# Shaping a nanobody around a target tryptophan

A tryptophan near the start of the target chain is the landmark of this site, with leucines and charged residues nearby. The target is a bacterial RNA polymerase sigma-70 region 4 domain-containing protein, and the binder is a nanobody. All structures and binding effects here are computed, and only experiments could confirm them.

Target sequence: MDWEAKWQKLTPAQRLWLEVFGLQGLPDLDQRKVLSIVDSLPAREARVVRLKYGFEGTSSTLKEIGKKLIRADTGEIGVSKEIARLELKKALHRLKHPRRRKEWEEAKL

Starting nanobody: QVQLVESGGGSVQAGGSLRLSCAASGNTLSKYIVGWFRQAPGKEREGVAALAHGVDMTYYADSVKGRFTVSLDNAKNTVYLQMNSLKPEDTALYYCAARTVGDFDDPSDVGGYAYWGQGTQVTVSA

This is the structural model for those sequences.
């Protein structure tokens, strides 16, 4: 299936699952429980995840997310796609941590 | 950890076909997003195709859509790029790359890929 078409058909929770756990199946997930896991992250990381995977509406690209983030060093709006990617990487790493495994299992429908 | 080796490059006349191979070792490719990239002299490396086999997702750049096909042979742990109706502008060094998770909706982004092959040259004569 075409990449963009398939991505748009996935739920926000399913998009996040693929990014955290990779190509190890694709369960049905309780979106509220998944969002609760996301909101346990530091606020900036949680926002990146919510925007990236469509928890607040349409899924955003890393480029679009970068335009919305504030530079930590200057306070000016707008960071590169690569900085947004690094923020997302941190978030995904935290979400994969074994301490959250039970919460993820309980989020499966 | 995965190691990637491309093969199948060469010279061909316009309208011809080639099949590139990307053989992997150290891990199974079905666990990765596998991308094909190309770089012509003086140009930026660009995404050509990508495959997430385990979830039935494929990507093709507009310039190759309908001419190129990406596929996985699980038994050989090898990803292929079948290139048909080749044009002189397809001339480039072609790279296989693999990534784990981290940006599933942008499979053409070079920056998302952690493991790279050495490249195989494709030259298309007018």
């Amino acid at each position: 299936m075409d990449w963009e078409a398939k991505w748009q058909k996935l739920t926000p929770a399913q998009r996040l699952w693929l990014e955290v756990f990779g190509l190890q199946g694709l369960p049905d997930l309780d979106q509220r429980k998944v969002l609760s896991i996301v909101d346990s992250l530091p606020a900036r990381e949680a926002r990146v995840v919510r925007l990236k995977y469509g928890f607040e509406g349409t899924s955003s690209t890393l480029k679009e997310i970068g335009k919305k983030l504030i530079r930590a060093d200057t306070g000016e709006i707008g960071v590169s796609k690569e900085i947004a990617r690094l923020e997302l990487k941190k978030a995904l790493h935290r979400l994969k941590h074994p301490r959250r495994r039970k919460e993820w299992e309980e989020a499966k429908l | 950890q995965v190691q990637l080796v491309e093969s199948g490059g060469g010279s061909v006349q316009a309208g011809g076909s080639l099949r590139l191979s990307c053989a992997a070792s150290g891990n199974t490719l079905s666990k990765y997003i596998v991308g094909w990239f190309r770089q012509a002299p003086g140009k930026e490396r660009e995404g050509v195709a990508a495959l997430a086999h385990g979830v039935d997702m494929t990507y093709y750049a507009d310039s190759v859509k309908g001419r190129f096909t990406v596929s996985l042979d699980n038994a050989k742990n090898t990803v292929y790029l079948q290139m048909n109706s080749l044009k002189p502008e397809d001339t480039a060094l072609y790279y296989c790359a693999a990534r784990t998770v981290g940006d599933f909706d942008d499979p053409s982004d070079v920056g998302g890929y952690a493991y790279w092959g050495q490249g195989t040259q494709v030259t298309v004569s007018a």

Numbering runs sequentially along each chain rather than following an antibody scheme. Residues belong to the binder unless labelled as the target's.

The tryptophan, target W3, lies in a helix. The starting binder surrounds it with I33 from CDR1, A52, M57 and Y59 from CDR2, and F104 and P107 from CDR3. D56 and T58 form backbone hydrogen bonds with the start of the target chain, while D103, D105 and D109 make salt bridges. Each mutant is built on the running best, initially this design, and compared with it.

## CDR2 and the acidic residues of CDR3

The mutant A50M, Y59V, D109Y, G112Q comes out about level in the prediction and is not kept. Valine at 59 still rests against target W3, and position 50 still only grazes it. Y109 gives up the aspartate's salt bridges to target K81 and R85, and Q112 loses a faint contact with target R85. Those bridges seem dispensable here, perhaps because D109 also sits near the like-charged target E82.

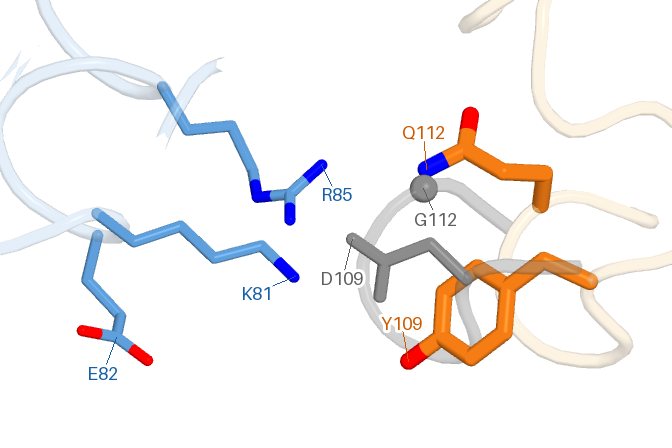
D109Y and G112Q beside target K81, E82 and R85, with old side chains gray, new ones orange and target residues blue. Throughout, dashed lines are the polar contacts of just the one model drawn; the discussion ignores those that don't recur across predictions.

Combining A52E, M57V, Y59S and D109S underperforms badly in silico. No reliable binding arrangement emerges, so the new contacts are unknown. A52, M57 and Y59 all lie against target W3 in the running best. Putting a charge there while shortening two neighbors plausibly spoils the ring's nonpolar surroundings.

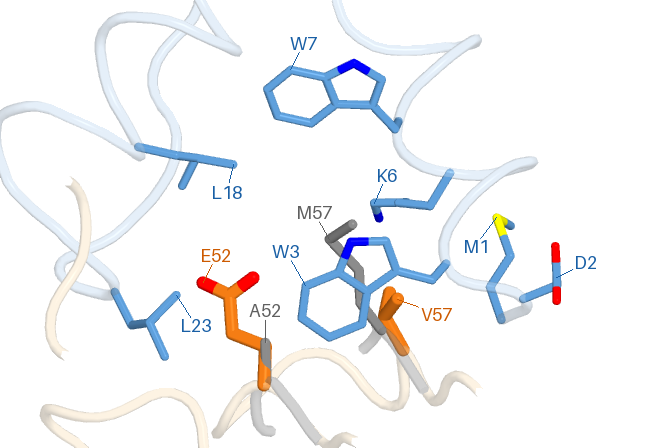
M57V and A52E, laid onto the earlier design's pose, near target W3, K6, W7, L18 and L23.

A52G, D56E, G102S and F104Q together fall far behind in the prediction, again without a dependable placement. In the running best, F104 lies against target W3, W7, L18, E19 and L23, and the G102 backbone hydrogen-bonds to target E19. Polar glutamine is probably a poor match for that largely hydrophobic patch, though the other replacements may share the blame.

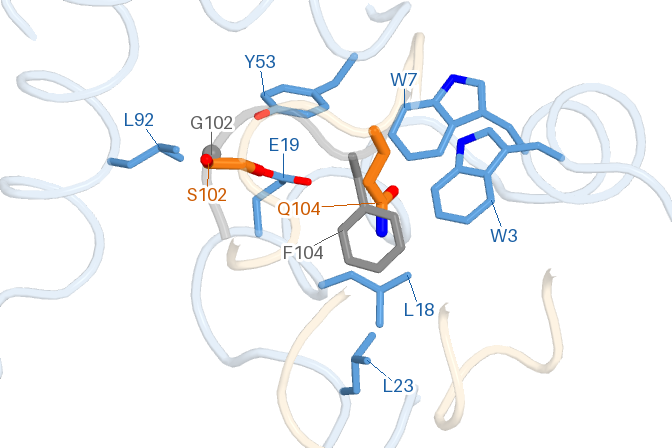
F104Q and G102S with target W3, W7, L18, E19 and L23.

With A50G, Y59F, D103N and D105K, the binder underperforms in silico. F59 and K105 preserve contact with target W3 and W7, respectively. However, D103's salt bridges to target K52 and R85 vanish, as do those from D105 to target K52 and from D109 to target K81. The likely cost is losing charge pairing with nothing in its place.

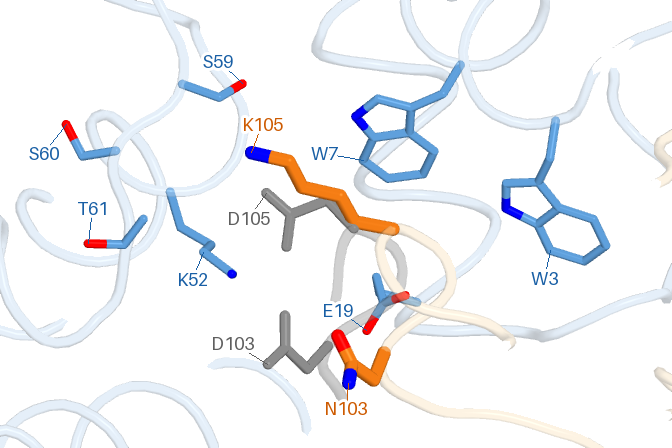
D105K and D103N near target W3, W7, E19 and K52.

The set D56H, P107Y, G111S, G112F comes out far behind in the prediction and cannot be placed with confidence. It swaps the proline beside target W3 for a bulky ring and adds side chains to two glycines that skim target R85. Either could distort CDR3, while the CDR2 replacement might disturb hydrogen bonding to target M1.

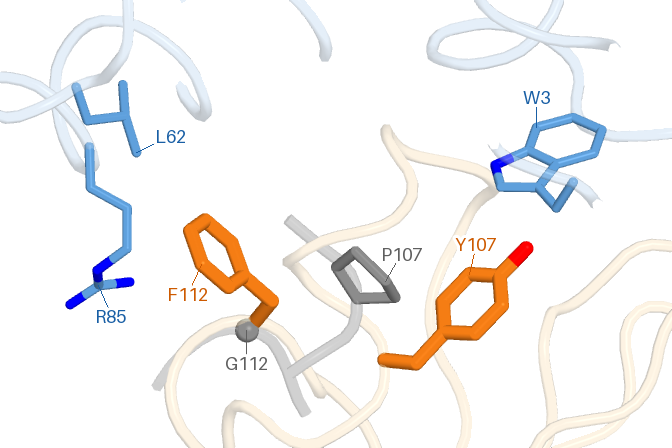
G112F and P107Y with target W3, L62 and R85.

## CDR1, CDR3 and the target's leucines

In CDR1, K31L with Y32H underperforms in silico. Both original residues only brush target L23. L31 does the same, while H32 settles against target G22. Elsewhere, V55 gains contact with target L18 and A52 loses target L23. These small exchanges do not clearly explain the decline.

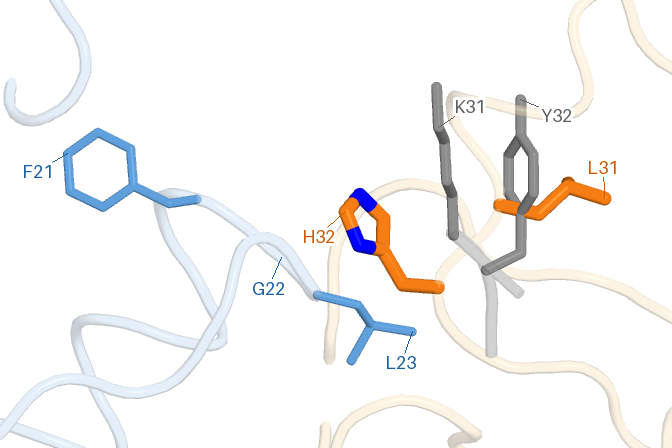
Y32H and K31L beside target F21, G22 and L23.

The mutant K31R, V101W, D103M, D106I comes out ahead in the prediction and becomes the running best. The binder shifts on the target. Where V101 hardly reached the surface, W101 lies against target W3, W7, L18, E19, G22 and L23 and hydrogen-bonds to target E19, occupying much of the patch F104 covered. M103 trades the aspartate's salt bridges for packing against target R85, L88 and L92. R31 remains peripheral, and I106 makes no lasting contact.

The gain plausibly comes from burying nonpolar surface. Tryptophan offers both a broad ring and a hydrogen-bond donor, while flexible methionine can fit against leucines and the hydrocarbon stem of an arginine. All four replacements carry forward, so none earns the credit alone.

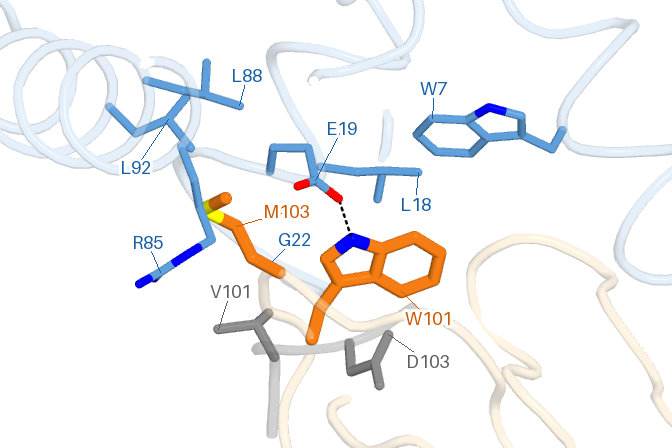
V101W and D103M, with the old binder laid onto the new pose, among target W7, L18, E19, G22, R85, L88 and L92.

Y32V, I33L, Y59L and P107A jointly underperform by a wide margin in silico, leaving no trustworthy model of the complex. I33 and P107 both press against target W3 in the running best. The new residues are all hydrophobic, which suggests that shape matters here as well as chemistry.

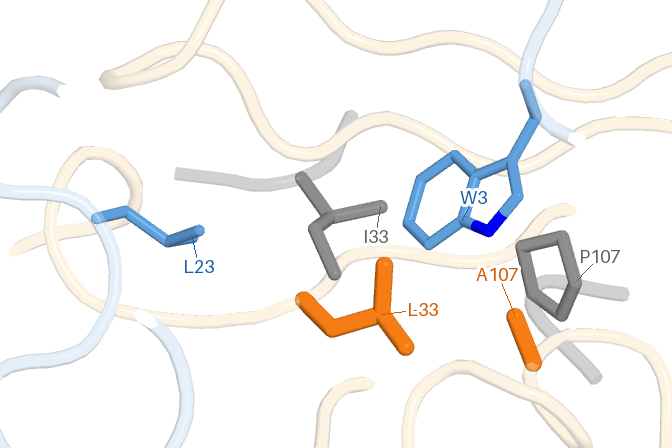
I33L and P107A with target W3 and L23.

Pairing V55L with P107V puts the binder far behind in the prediction, with its position unresolved. V55 in CDR2 nestles among target L18, L23 and L26. A longer side chain may crowd them, but losing the proline could equally account for the result.

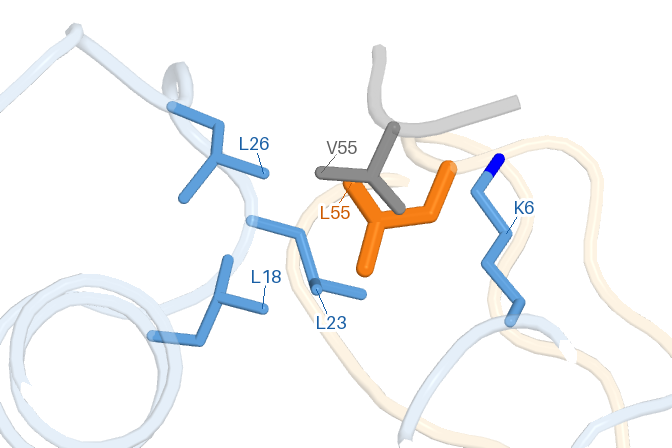
V55L near target K6, L18, L23 and L26.

R31N with W101V underperforms in silico. Position 31 stays marginal, whereas the restored valine merely skims target E19 and G22, giving up the tryptophan's broad packing and hydrogen bond. V55 also loses target L18, and M103 loses target L92. A52 and Y59 recover some packing, but the result supports the inference that W101 is an anchor.

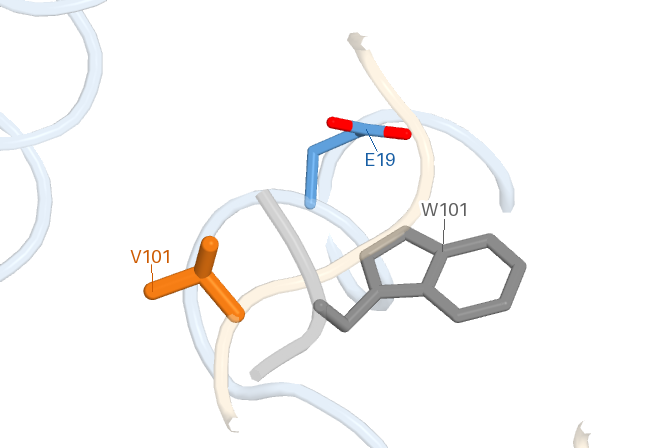
W101V beside target E19, with the old binder laid onto the new pose.

The pair V55T and G102S lands far behind in the prediction. Threonine resembles valine in shape but carries a hydroxyl, and it keeps target L26 while losing target L18 and L23. S102 has no persistent contact, and the neighboring W101 comes away from target W3. Polarity among the leucines could be responsible, as could a CDR3 conformation that needs glycine.

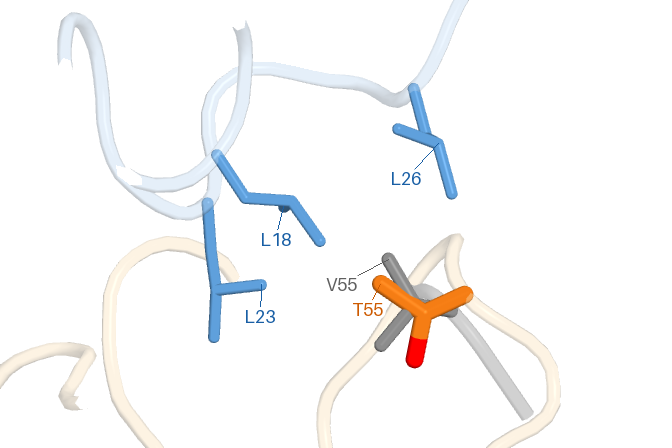
V55T with target L18, L23 and L26.

V55I alongside P107V underperforms severely in silico and yields no credible arrangement. Isoleucine retains valine's branching but adds a carbon where V55 meets the target's leucines. Since P107V also accompanied V55L, these mutants cannot separate crowding at 55 from the loss of proline beside target W3.

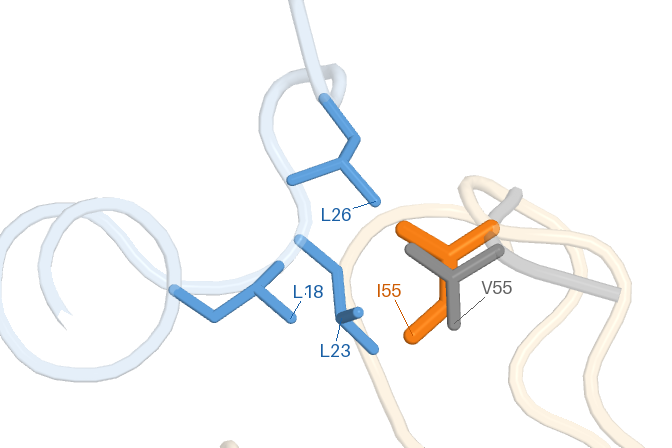
V55I with target L18, L23 and L26.

## Around the target tryptophan and at the rim

Introducing L51I and F104M outperforms the running best in silico, and both replacements are kept. With W101 in place, F104 has no stable target contact. M104 reaches target W3, and Y59 regains its packing there, while position 51 barely meets the ring before or after. A flexible methionine may suit the remaining space better than a rigid phenyl group, although I51 could help indirectly.

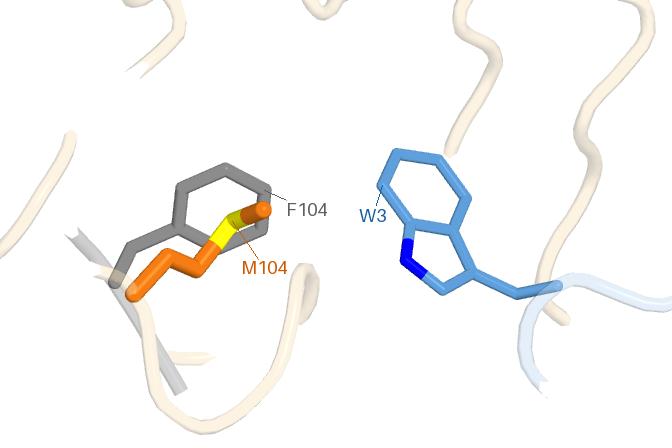
F104M beside target W3.

Y32M plus P107I comes out far behind in the prediction. M32, like the tyrosine, only brushes target L23, but I107 loses the proline's contact with target W3 and the binder moves. I33 also leaves target W3, D56 loses its backbone pairing with target M1, and W101 picks up target R85 and L88. This fits a role for P107 in holding the binder's orientation.

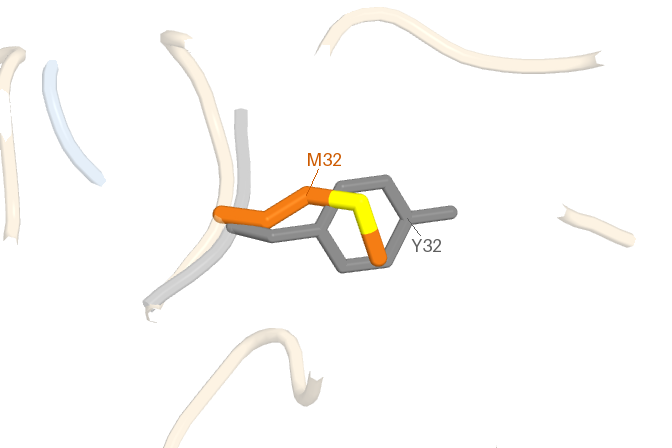
Y32M, with the old binder laid onto the new pose and no target residue close enough to draw.

H53W in CDR2 and S108T in CDR3 together outperform in silico, giving a new running best. Neither position makes sustained contact with the target before or after, so the contacts do not explain the gain. An effect on loop shape is possible.

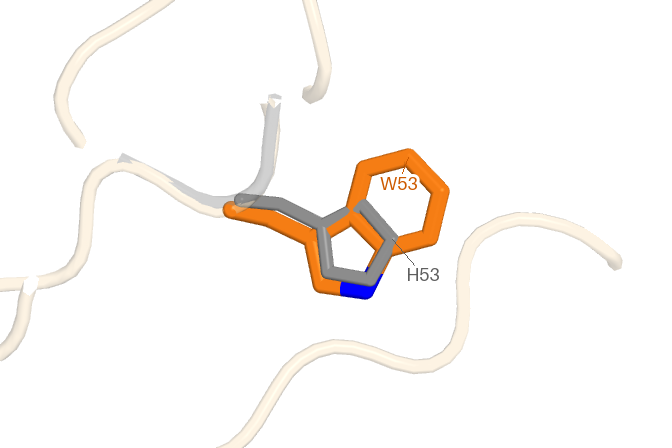
H53W, with no target residue close enough to draw.

The combination R31Y, I33L, D105Q, P107I trails far behind in the prediction, with no convincing bound structure. R31 and D105 sit at the rim, lightly touching target L23 and Q24, and target K81, respectively. I33 and P107 directly flank target W3, making their replacements the likelier causes.

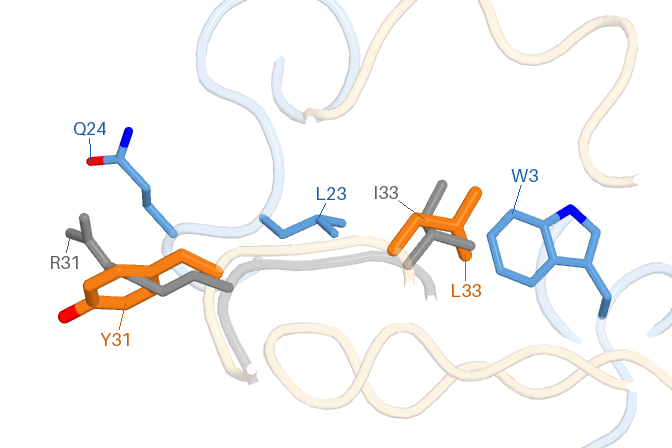
I33L and R31Y near target W3, L23 and Q24.

## What this target wants from a binder

The best design overall carries K31R, L51I, H53W, V101W, D103M, F104M, D106I and S108T. It comes out far ahead of the start in the prediction, with a confidently modelled interface.

Final nanobody: QVQLVESGGGSVQAGGSLRLSCAASGNTLSRYIVGWFRQAPGKEREGVAAIAWGVDMTYYADSVKGRFTVSLDNAKNTVYLQMNSLKPEDTALYYCAARTWGMMDIPTDVGGYAYWGQGTQVTVSA

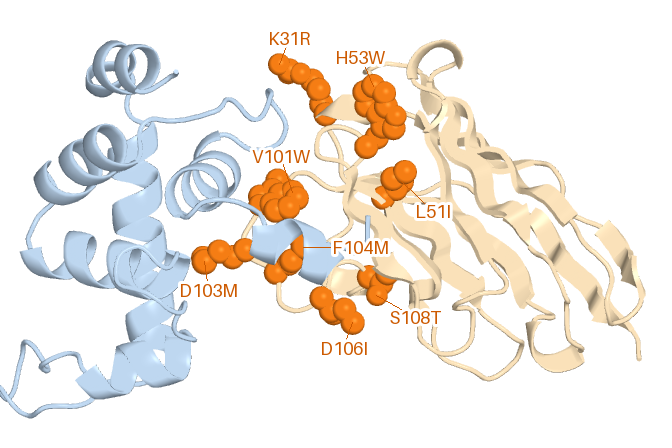
The whole final complex, with the target pale blue, the binder pale orange and side chains that differ from the start as orange spheres.

The predictions favor a close, mostly nonpolar enclosure for target W3, built from I33, A52, M57, Y59, M104 and P107. Position 59 has some latitude, since a mutant carrying valine there holds level. D56 and T58 add backbone hydrogen bonds to the start of the target chain.

They also favor a large aromatic hydrogen-bond donor at 101, spanning the patch from target W3 and W7 to target E19 and L23. A small hydrophobic residue at 55 suits target L18, L23 and L26, and a flexible nonpolar one at 103 suits target R85, L88 and K89. The original salt bridges appear expendable when good packing takes their place.

The computed results argue against adding charge beside target W3, shrinking W101, or stripping the CDR3 aspartates at 103 and 105 without compensation. Every mutant that alters I33, A52, V55, G102 or P107 falls far behind in the prediction. None of these positions is changed alone, so their individual roles remain inferences, but the predictions favor leaving them as they are.